Biochemist: The target is acylneuraminate cytidylyltransferase from Bacteroidota.

Target sequence: MTPGYKSMAAVAIIQARMGSTRLRGKSLMPLAGVPLLKRVISSVQRNAFINNVIVATSTLPEDDPIEAYCQYLDIDCVRGDSKDVLSRFVKAAEGLPGTDNIVRVTADNPFNRHDVSADLYETHVTGGYDYTYVDGLSHIAYEVINVGALRKIWDSATLNEYHREHVTPYFRDNPEQFKLHCVNSDYEGLRPQTDKLLTVDSAEDHQRIEKMIIDINYDKQPDMDFNEIYQWLKLNIHQ

Starting minibinder: RRLRRFEDFLSRASRSDFASSERGRRILLIFRVVLYLLKNFGGAGSKEFLEEVLYALRSHDGNDDFRRFFR

Modelled complex:
């Protein structure tokens, strides 16, 4: 760990709600014995460039258990509007300097290529970008957002419901207003191998991923090489 | 059923001396999650949370109400 890294570190904001069309309450549904949200939090916390994690959930009563679980885990939790996810991110970033950065995390992606996310963050900081992402790999790599840029979006007169719900599309819809960086997704076949297979959205996703976690003994290997995941997918899904 | 017993237990524990301690508050928080899982998923996965609570209670001087509930 680099001594100066803490002063340049990011706050991770995990958007999480119990409301899901295909899998109600999935954020707290156990996945091989561990709630999905905890798996996401743990994965985020393994990144050396992240010094704080905030869960951003809604004020709806159905989300009370998310706040309770966060308090149990000693994880900061902010609550806001259920559909205006952008507003929850702005609230979670309140008080941070505009030169700081946040990392956007969705609570249905429990696996992260930490090497990709670390490279992405370093590139973001070094280049002074407003928004940095890997095209098509948000399910295994984070998105990095400058706090000042987030606030600029929030103050925008052209902000619509789609931007509020999904947070980062405003950057891509208005590329001339921001310094954007899209990291090439060519980590050599990662997208075809993993797309829609490592996100928990349906009961079928839950069953598949639970079997994988058990089969590869994932929880006994905190620094699990992603190659174990790829090999399992190749043998059990792509065959 | 066990759900009603658990709800009754949580109500009593929330009003007791147990709820005034940091560790007690943390255990009550996880019980809220367990209650949610029982109501919405028929207890799927709640066993792991309950075992964690039981372990924590075993290493305490313990509130007797909690120990009796999990016997």

Structural biologist: Every structure and binding outcome here is computed, not measured.

Biochemist: What do the binder replacements p.Leu29Arg and p.Asn40Asp do?

Structural biologist: Both sit in helix 2, with unknown contacts because the starting design cannot be placed reliably on the target. The pair ranks lower. Placement stays uncertain, neither replacement can be singled out, and the start remains our reference.

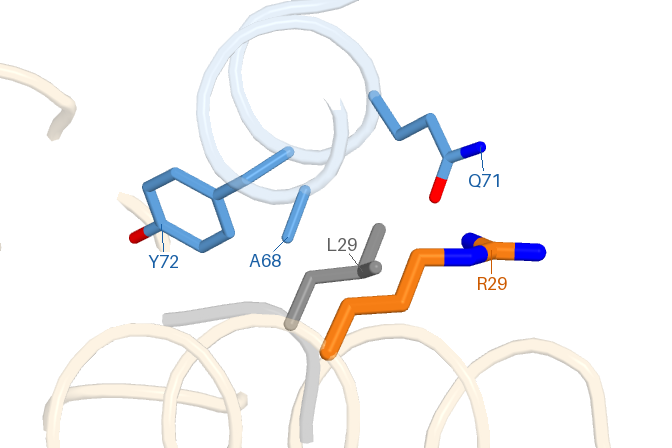
Binder p.Leu29Arg, old side chain gray and new orange, with target Ala68, Gln71 and Tyr72 in blue. Here and below, any dashes link polar atoms that lie close in one sampled model; the discussion ignores those that don't recur across predictions.

Biochemist: And p.Phe41Asp, in the same helix?

Structural biologist: Phe41 also has no assignable partners. The predicted effect is negative, with no dependable structure to explain it.

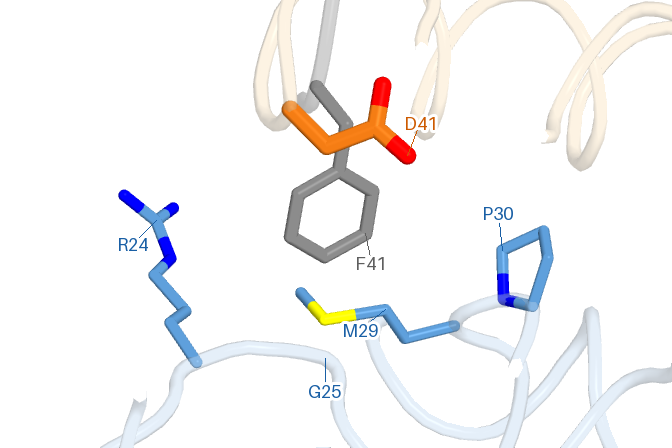
Binder p.Phe41Asp with target Arg24, Gly25, Met29 and Pro30.

Biochemist: What about p.Glu48Val, in helix 3?

Structural biologist: Glu48's contacts are likewise undefined. Predicted binding is improved, making this the reference. The binder now settles into place, with Val48 against target Pro30, Gly33 and Pro35. That nonpolar loop surface probably suits valine better than a carboxylate.

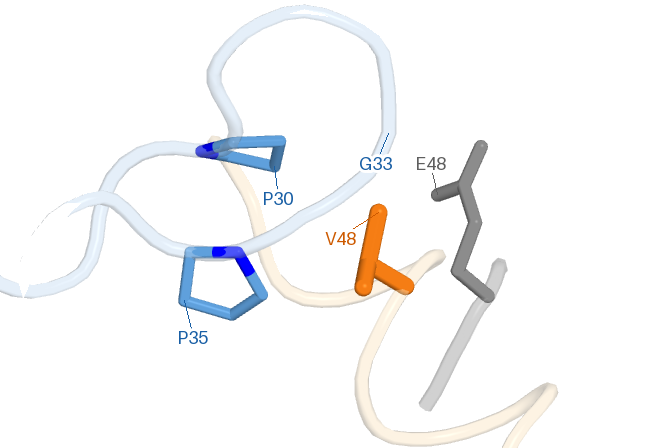
Binder p.Glu48Val with target Pro30, Gly33 and Pro35.

Biochemist: The next round brings p.Arg26Ile.

Structural biologist: Arg26, in helix 2, lies against target Tyr72, hydrogen-bonds to its backbone and forms a salt bridge with target Asp74. The replacement is strongly disfavored by the calculation. Reliable placement is lost, plausibly because isoleucine can make neither polar interaction.

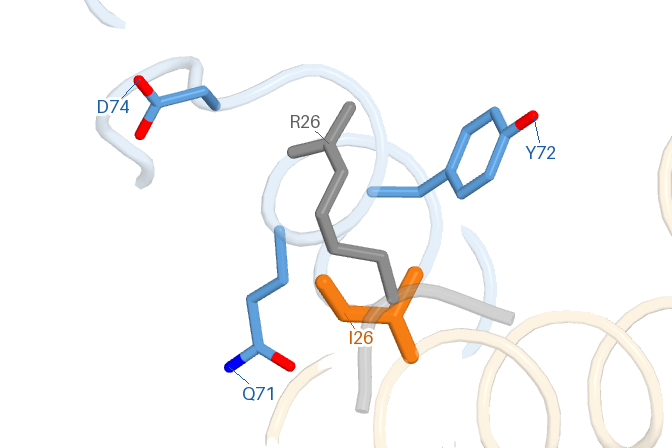
Binder p.Arg26Ile with target Gln71, Tyr72 and Asp74.

Biochemist: How does p.Val33Ala fare?

Structural biologist: Val33, in helix 2, touches target Pro65 and Tyr69. The variant ranks lower and has no clear binding mode. Alanine is probably too small to fill that space.

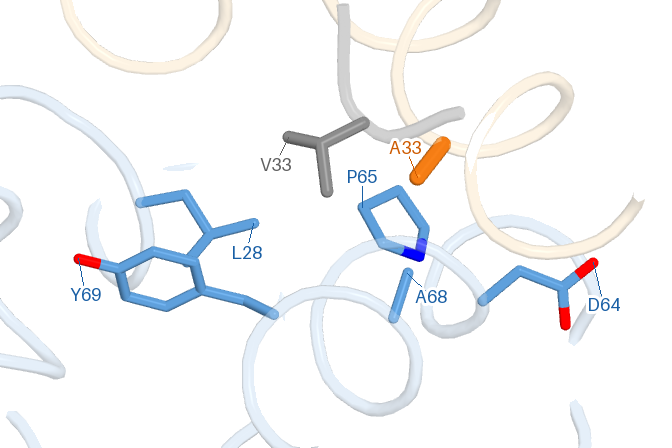
Binder p.Val33Ala with target Pro65, Ala68 and Tyr69.

Biochemist: And p.Arg1Asp together with p.Ile30Leu?

Structural biologist: Terminal Arg1 has no lasting partner, while Ile30, in helix 2, meets target Tyr69 and Tyr72. The pair is favored by the calculation and joins the reference. Asp1 stays free and Leu30 meets the same tyrosines. Binder Tyr36 shifts from target Glu62 to Asp64, and Val48 loses target Gly33. Leucine may fit the rings better, but neither replacement is tested alone.

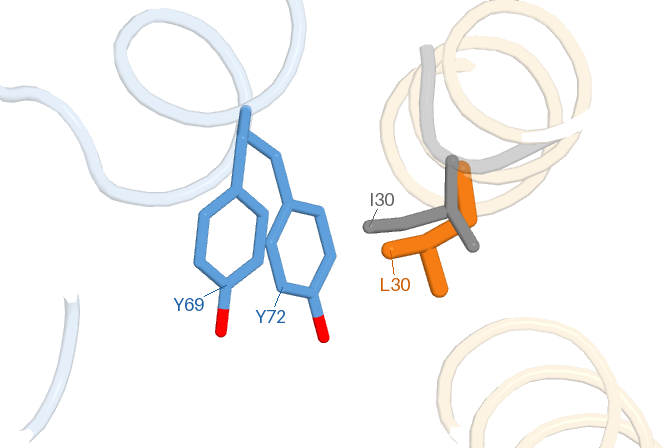
Binder p.Ile30Leu with target Tyr69 and Tyr72.

Biochemist: What happens with p.Phe49Trp?

Structural biologist: Phe49, in helix 3, nestles among target Leu28, Pro35 and Tyr69. Predicted binding is reduced. Tryptophan keeps those partners and adds a hydrogen bond to the Leu28 backbone, but other contacts rearrange: Val33 loses target Ala68, and Phe41 loses target Met18. The larger ring may displace helix 2.

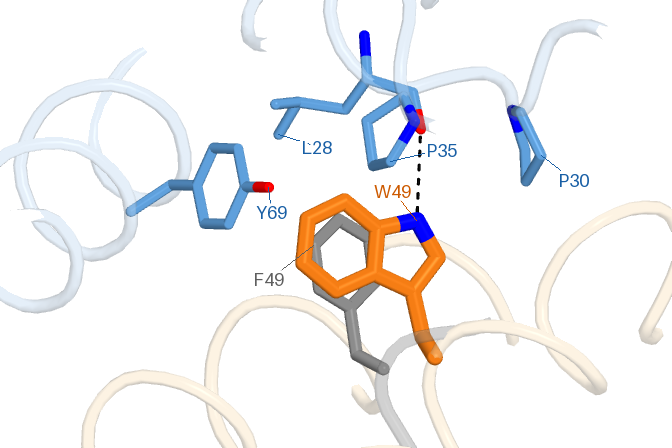
Binder p.Phe49Trp with target Leu28, Pro35 and Tyr69.

Biochemist: What does p.Val33Ala do to the present reference?

Structural biologist: Here Val33 contacts target Ala68 and Tyr69. The replacement is predicted to weaken binding greatly. The binder's position becomes uncertain, suggesting that valine's two methyl groups help seat it.

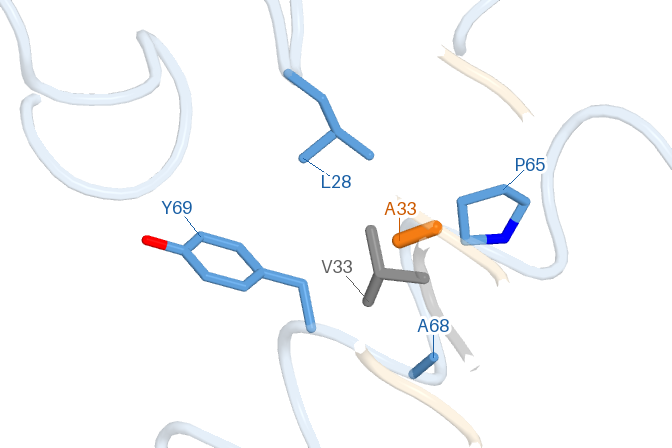
Binder p.Val33Ala with target Ala68 and Tyr69.

Biochemist: And p.Leu29Ala?

Structural biologist: Leu29 rests on target Gln71 and Tyr72. This design ranks far higher and becomes the reference. Ala29 touches target Ala68 and Gln71, and binder Tyr36 leaves target Asp64 to regain its hydrogen bond to the Glu62 backbone. A small side chain probably lets the helices fit more snugly. Binder Arg26 loses its salt bridge, so that interaction appears dispensable.

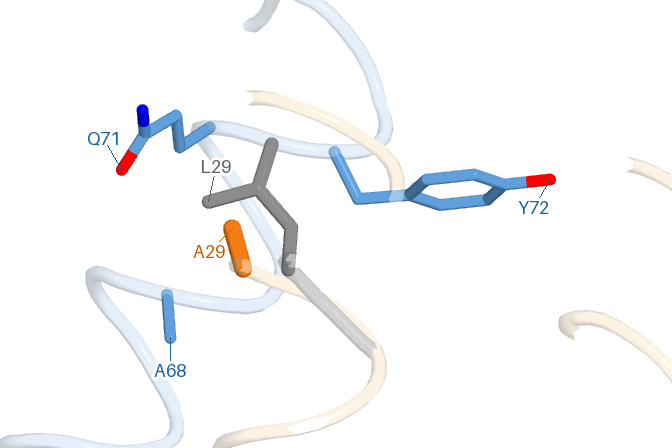
Binder p.Leu29Ala with target Ala68, Gln71 and Tyr72.

Biochemist: What about the charge reversal p.Arg68Glu?

Structural biologist: Binder Arg68, in helix 4, makes no sustained contact. Predicted binding is essentially unchanged, so the reference stands. Glutamate finds no partner either, which likely explains the indifference.

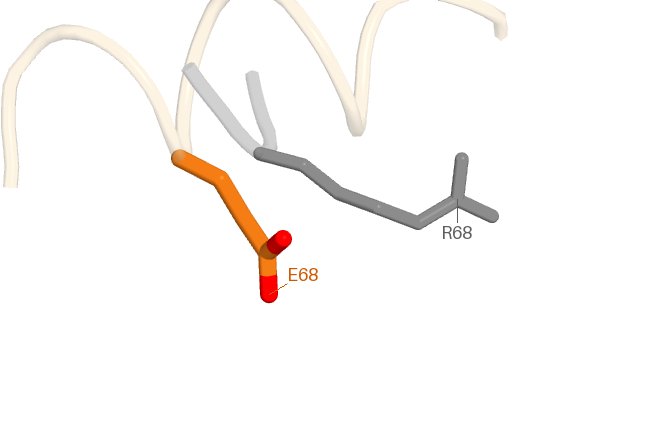
Binder p.Arg68Glu, with no target residue near enough to draw.

Biochemist: This round combines p.Arg5Glu and p.Leu54Arg.

Structural biologist: Neither Arg5, in helix 1, nor Leu54, in helix 3, consistently reaches the target. The pair ranks about the same and is not kept. Both new residues stay off the interface, and an added contact between binder Arg26 and target Asp74 seems to matter little.

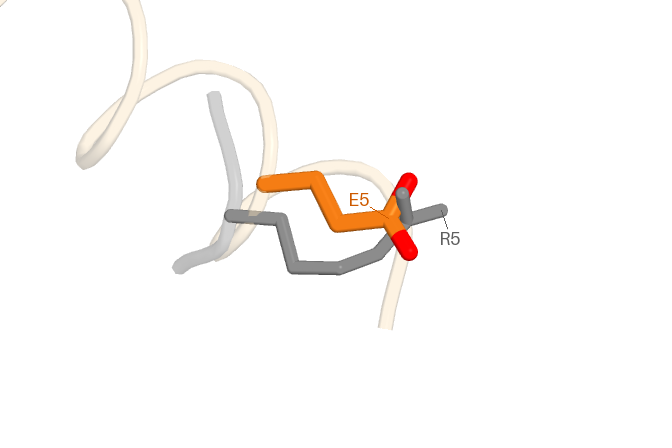
Binder p.Arg5Glu, with no target residue near enough to draw.

Biochemist: How about p.Val33Ala with p.Asn40Gln?

Structural biologist: Val33 now sits against target Pro65, Ala68 and Tyr69, and Asn40 makes a backbone hydrogen bond to target Arg24. The predicted effect is strongly negative, and no reliable complex emerges. Lost valine packing could contribute, but this round cannot apportion the effect.

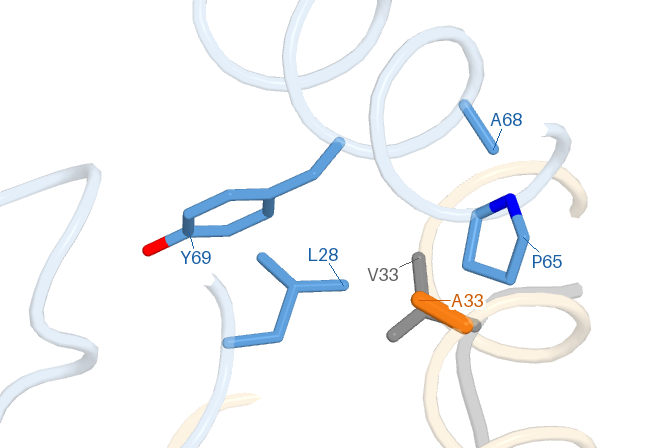
Binder p.Val33Ala with target Leu28, Pro65, Ala68 and Tyr69.

Biochemist: And p.Asn40Gln alone?

Structural biologist: Asn40 starts with that same bond to target Arg24. The variant ranks far lower. Gln40 only grazes the arginine, and binder Tyr36 gives up target Glu62, hydrogen bond included, for Asp64. The extra methylene may disturb how this end of the helix sits.

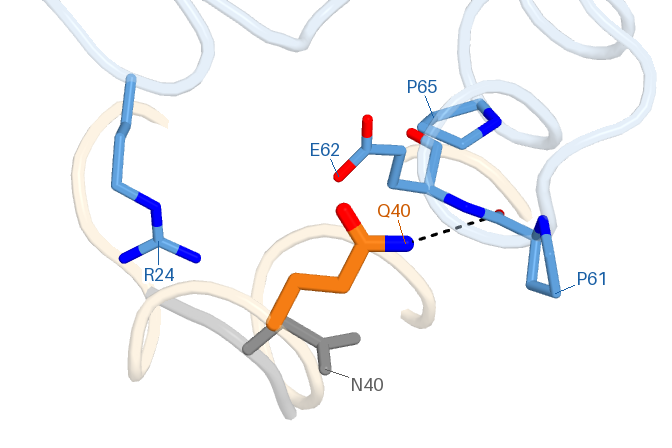
Binder p.Asn40Gln with target Arg24, Pro61, Glu62 and Pro65.

Biochemist: What does p.Phe41Glu do?

Structural biologist: Phe41 covers target Met18, Arg24 and Gly25. Predicted binding is about unchanged, and the reference keeps phenylalanine. Glu41 forms a salt bridge with target Arg24, perhaps offsetting the loss of both the ring's packing and binder Asn40's hydrogen bond. Losing that bond alone therefore seems unlikely to explain the glutamine result.

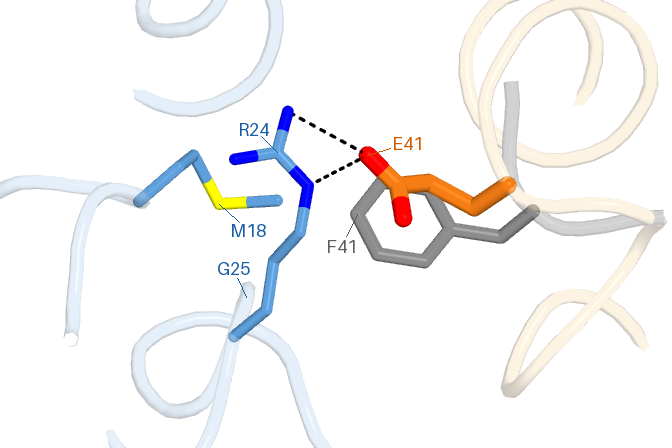
Binder p.Phe41Glu with target Met18, Arg24 and Gly25.

Biochemist: Next come p.Arg2Pro and p.Val33Ala together.

Structural biologist: Arg2, in helix 1, has no regular partner, while Val33 meets target Pro65, Ala68 and Tyr69. Predicted binding is sharply reduced, and placement becomes unreliable. Shrinking Val33 could suffice, and proline's own effect is unknown.

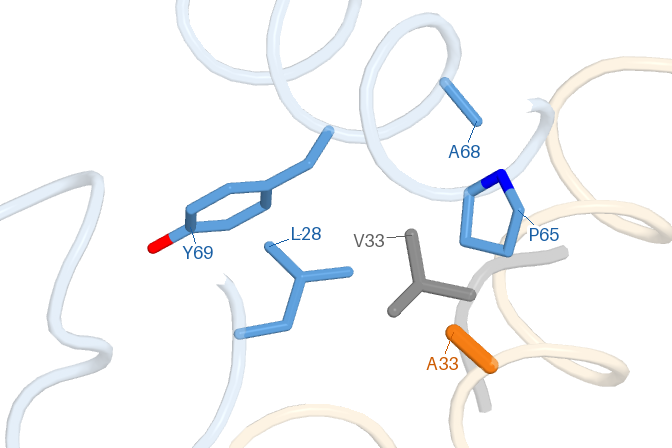
Binder p.Val33Ala with target Pro65, Ala68 and Tyr69.

Biochemist: And p.Gly62Asn?

Structural biologist: Binder Gly62 lies in a loop without persistent target contacts. The predicted effect is roughly neutral, leaving the reference in place. Asparagine also stays clear, presumably why little changes, although binder Arg26 picks up target Gln71.

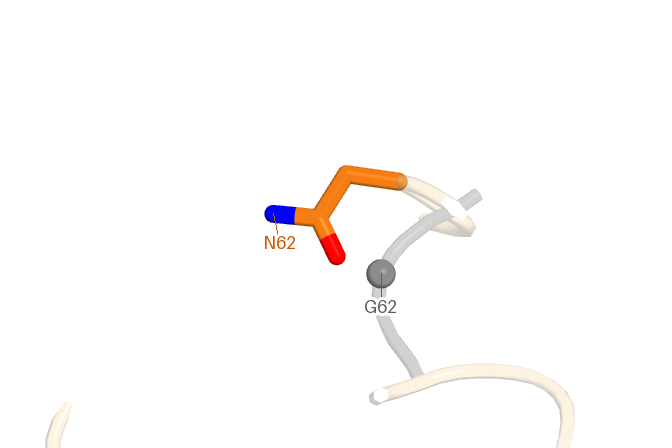
Binder p.Gly62Asn, with no target residue near enough to draw.

Biochemist: What if p.Val33Ala accompanies p.Phe41Glu?

Structural biologist: Val33 touches target Pro65, Ala68 and Tyr69, and Phe41 touches target Met18, Arg24 and Gly25. The combination is heavily disfavored by the calculation and has no trustworthy binding mode. Since p.Phe41Glu alone is tolerated, alanine is the likelier cause.

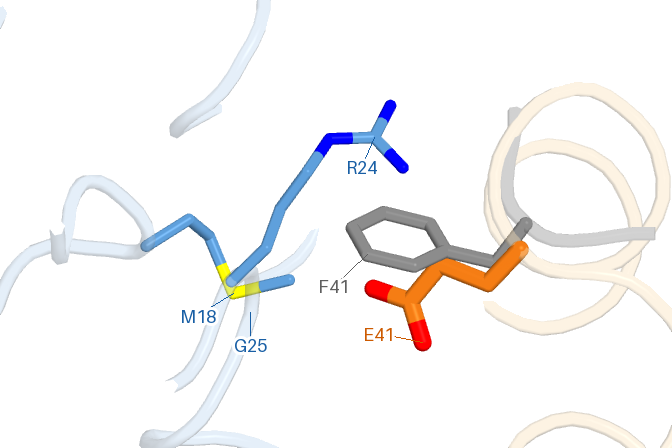
Binder p.Phe41Glu, laid onto the earlier design's pose, with target Met18, Arg24 and Gly25.

Biochemist: And p.Val33Ala by itself on this reference?

Structural biologist: Val33 has those same partners. The variant ranks far lower and again cannot be placed reliably. No second replacement is needed, which supports valine's role as a hydrophobic anchor.

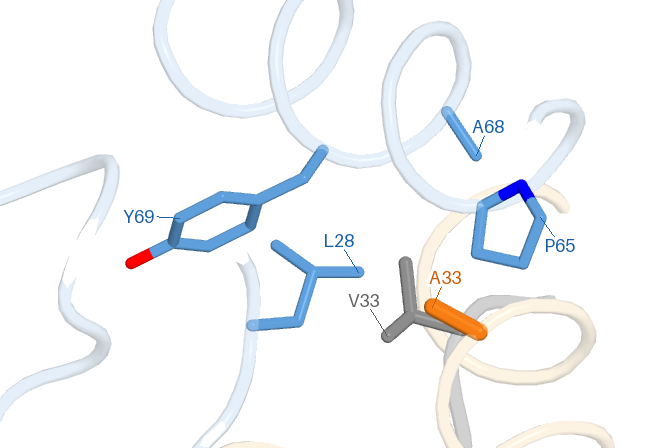
Binder p.Val33Ala with target Leu28, Pro65, Ala68 and Tyr69.

Biochemist: Which design comes out best overall?

Structural biologist: The one carrying p.Arg1Asp, p.Leu29Ala, p.Ile30Leu and p.Glu48Val. It ranks far higher than the start, and its interface is confidently predicted.

Final sequence: DRLRRFEDFLSRASRSDFASSERGRRILALFRVVLYLLKNFGGAGSKVFLEEVLYALRSHDGNDDFRRFFR

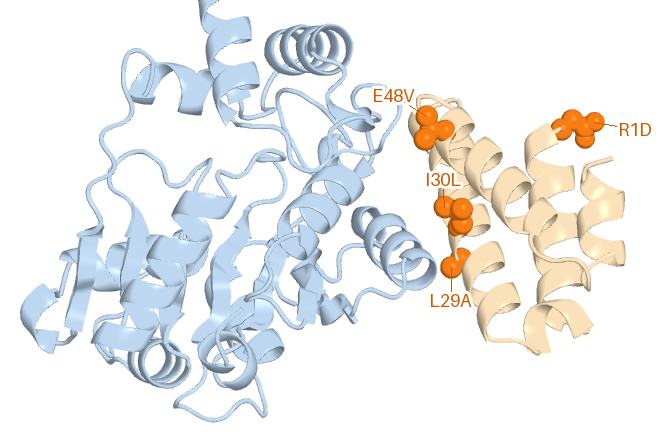
The whole final complex, target pale blue and binder pale orange, with side chains that differ from the start as orange spheres.

Biochemist: So what does this target want from a binder?

Structural biologist: The predictions favor a closely fitted, largely nonpolar face on helices 2 and 3. Against the target helix running from Pro65 to Tyr72, that means a small alanine at binder position 29 but the fuller valine at 33, with Leu30 meeting the tyrosines. In helix 3, they favor valine at 48 against target Pro30, Gly33 and Pro35, and phenylalanine at 49 against target Leu28, Pro35 and Tyr69.

Polar contacts surround this core. Binder Arg26 and Asn40 are favored, bonding to the target's Tyr72 backbone and Arg24 respectively. Binder Tyr36 and Glu52 add modelled hydrogen bonds to the target's Glu62 backbone and Tyr72, though neither is tested by replacement. Position 41 accepts phenylalanine or glutamate, while the shorter aspartate ranks lower in the starting design.

The predictions argue against isoleucine at 26, alanine at 33, glutamine at 40, glutamate at 48 and tryptophan at 49. Rounds that alter only positions away from the interface leave predicted binding about where it is.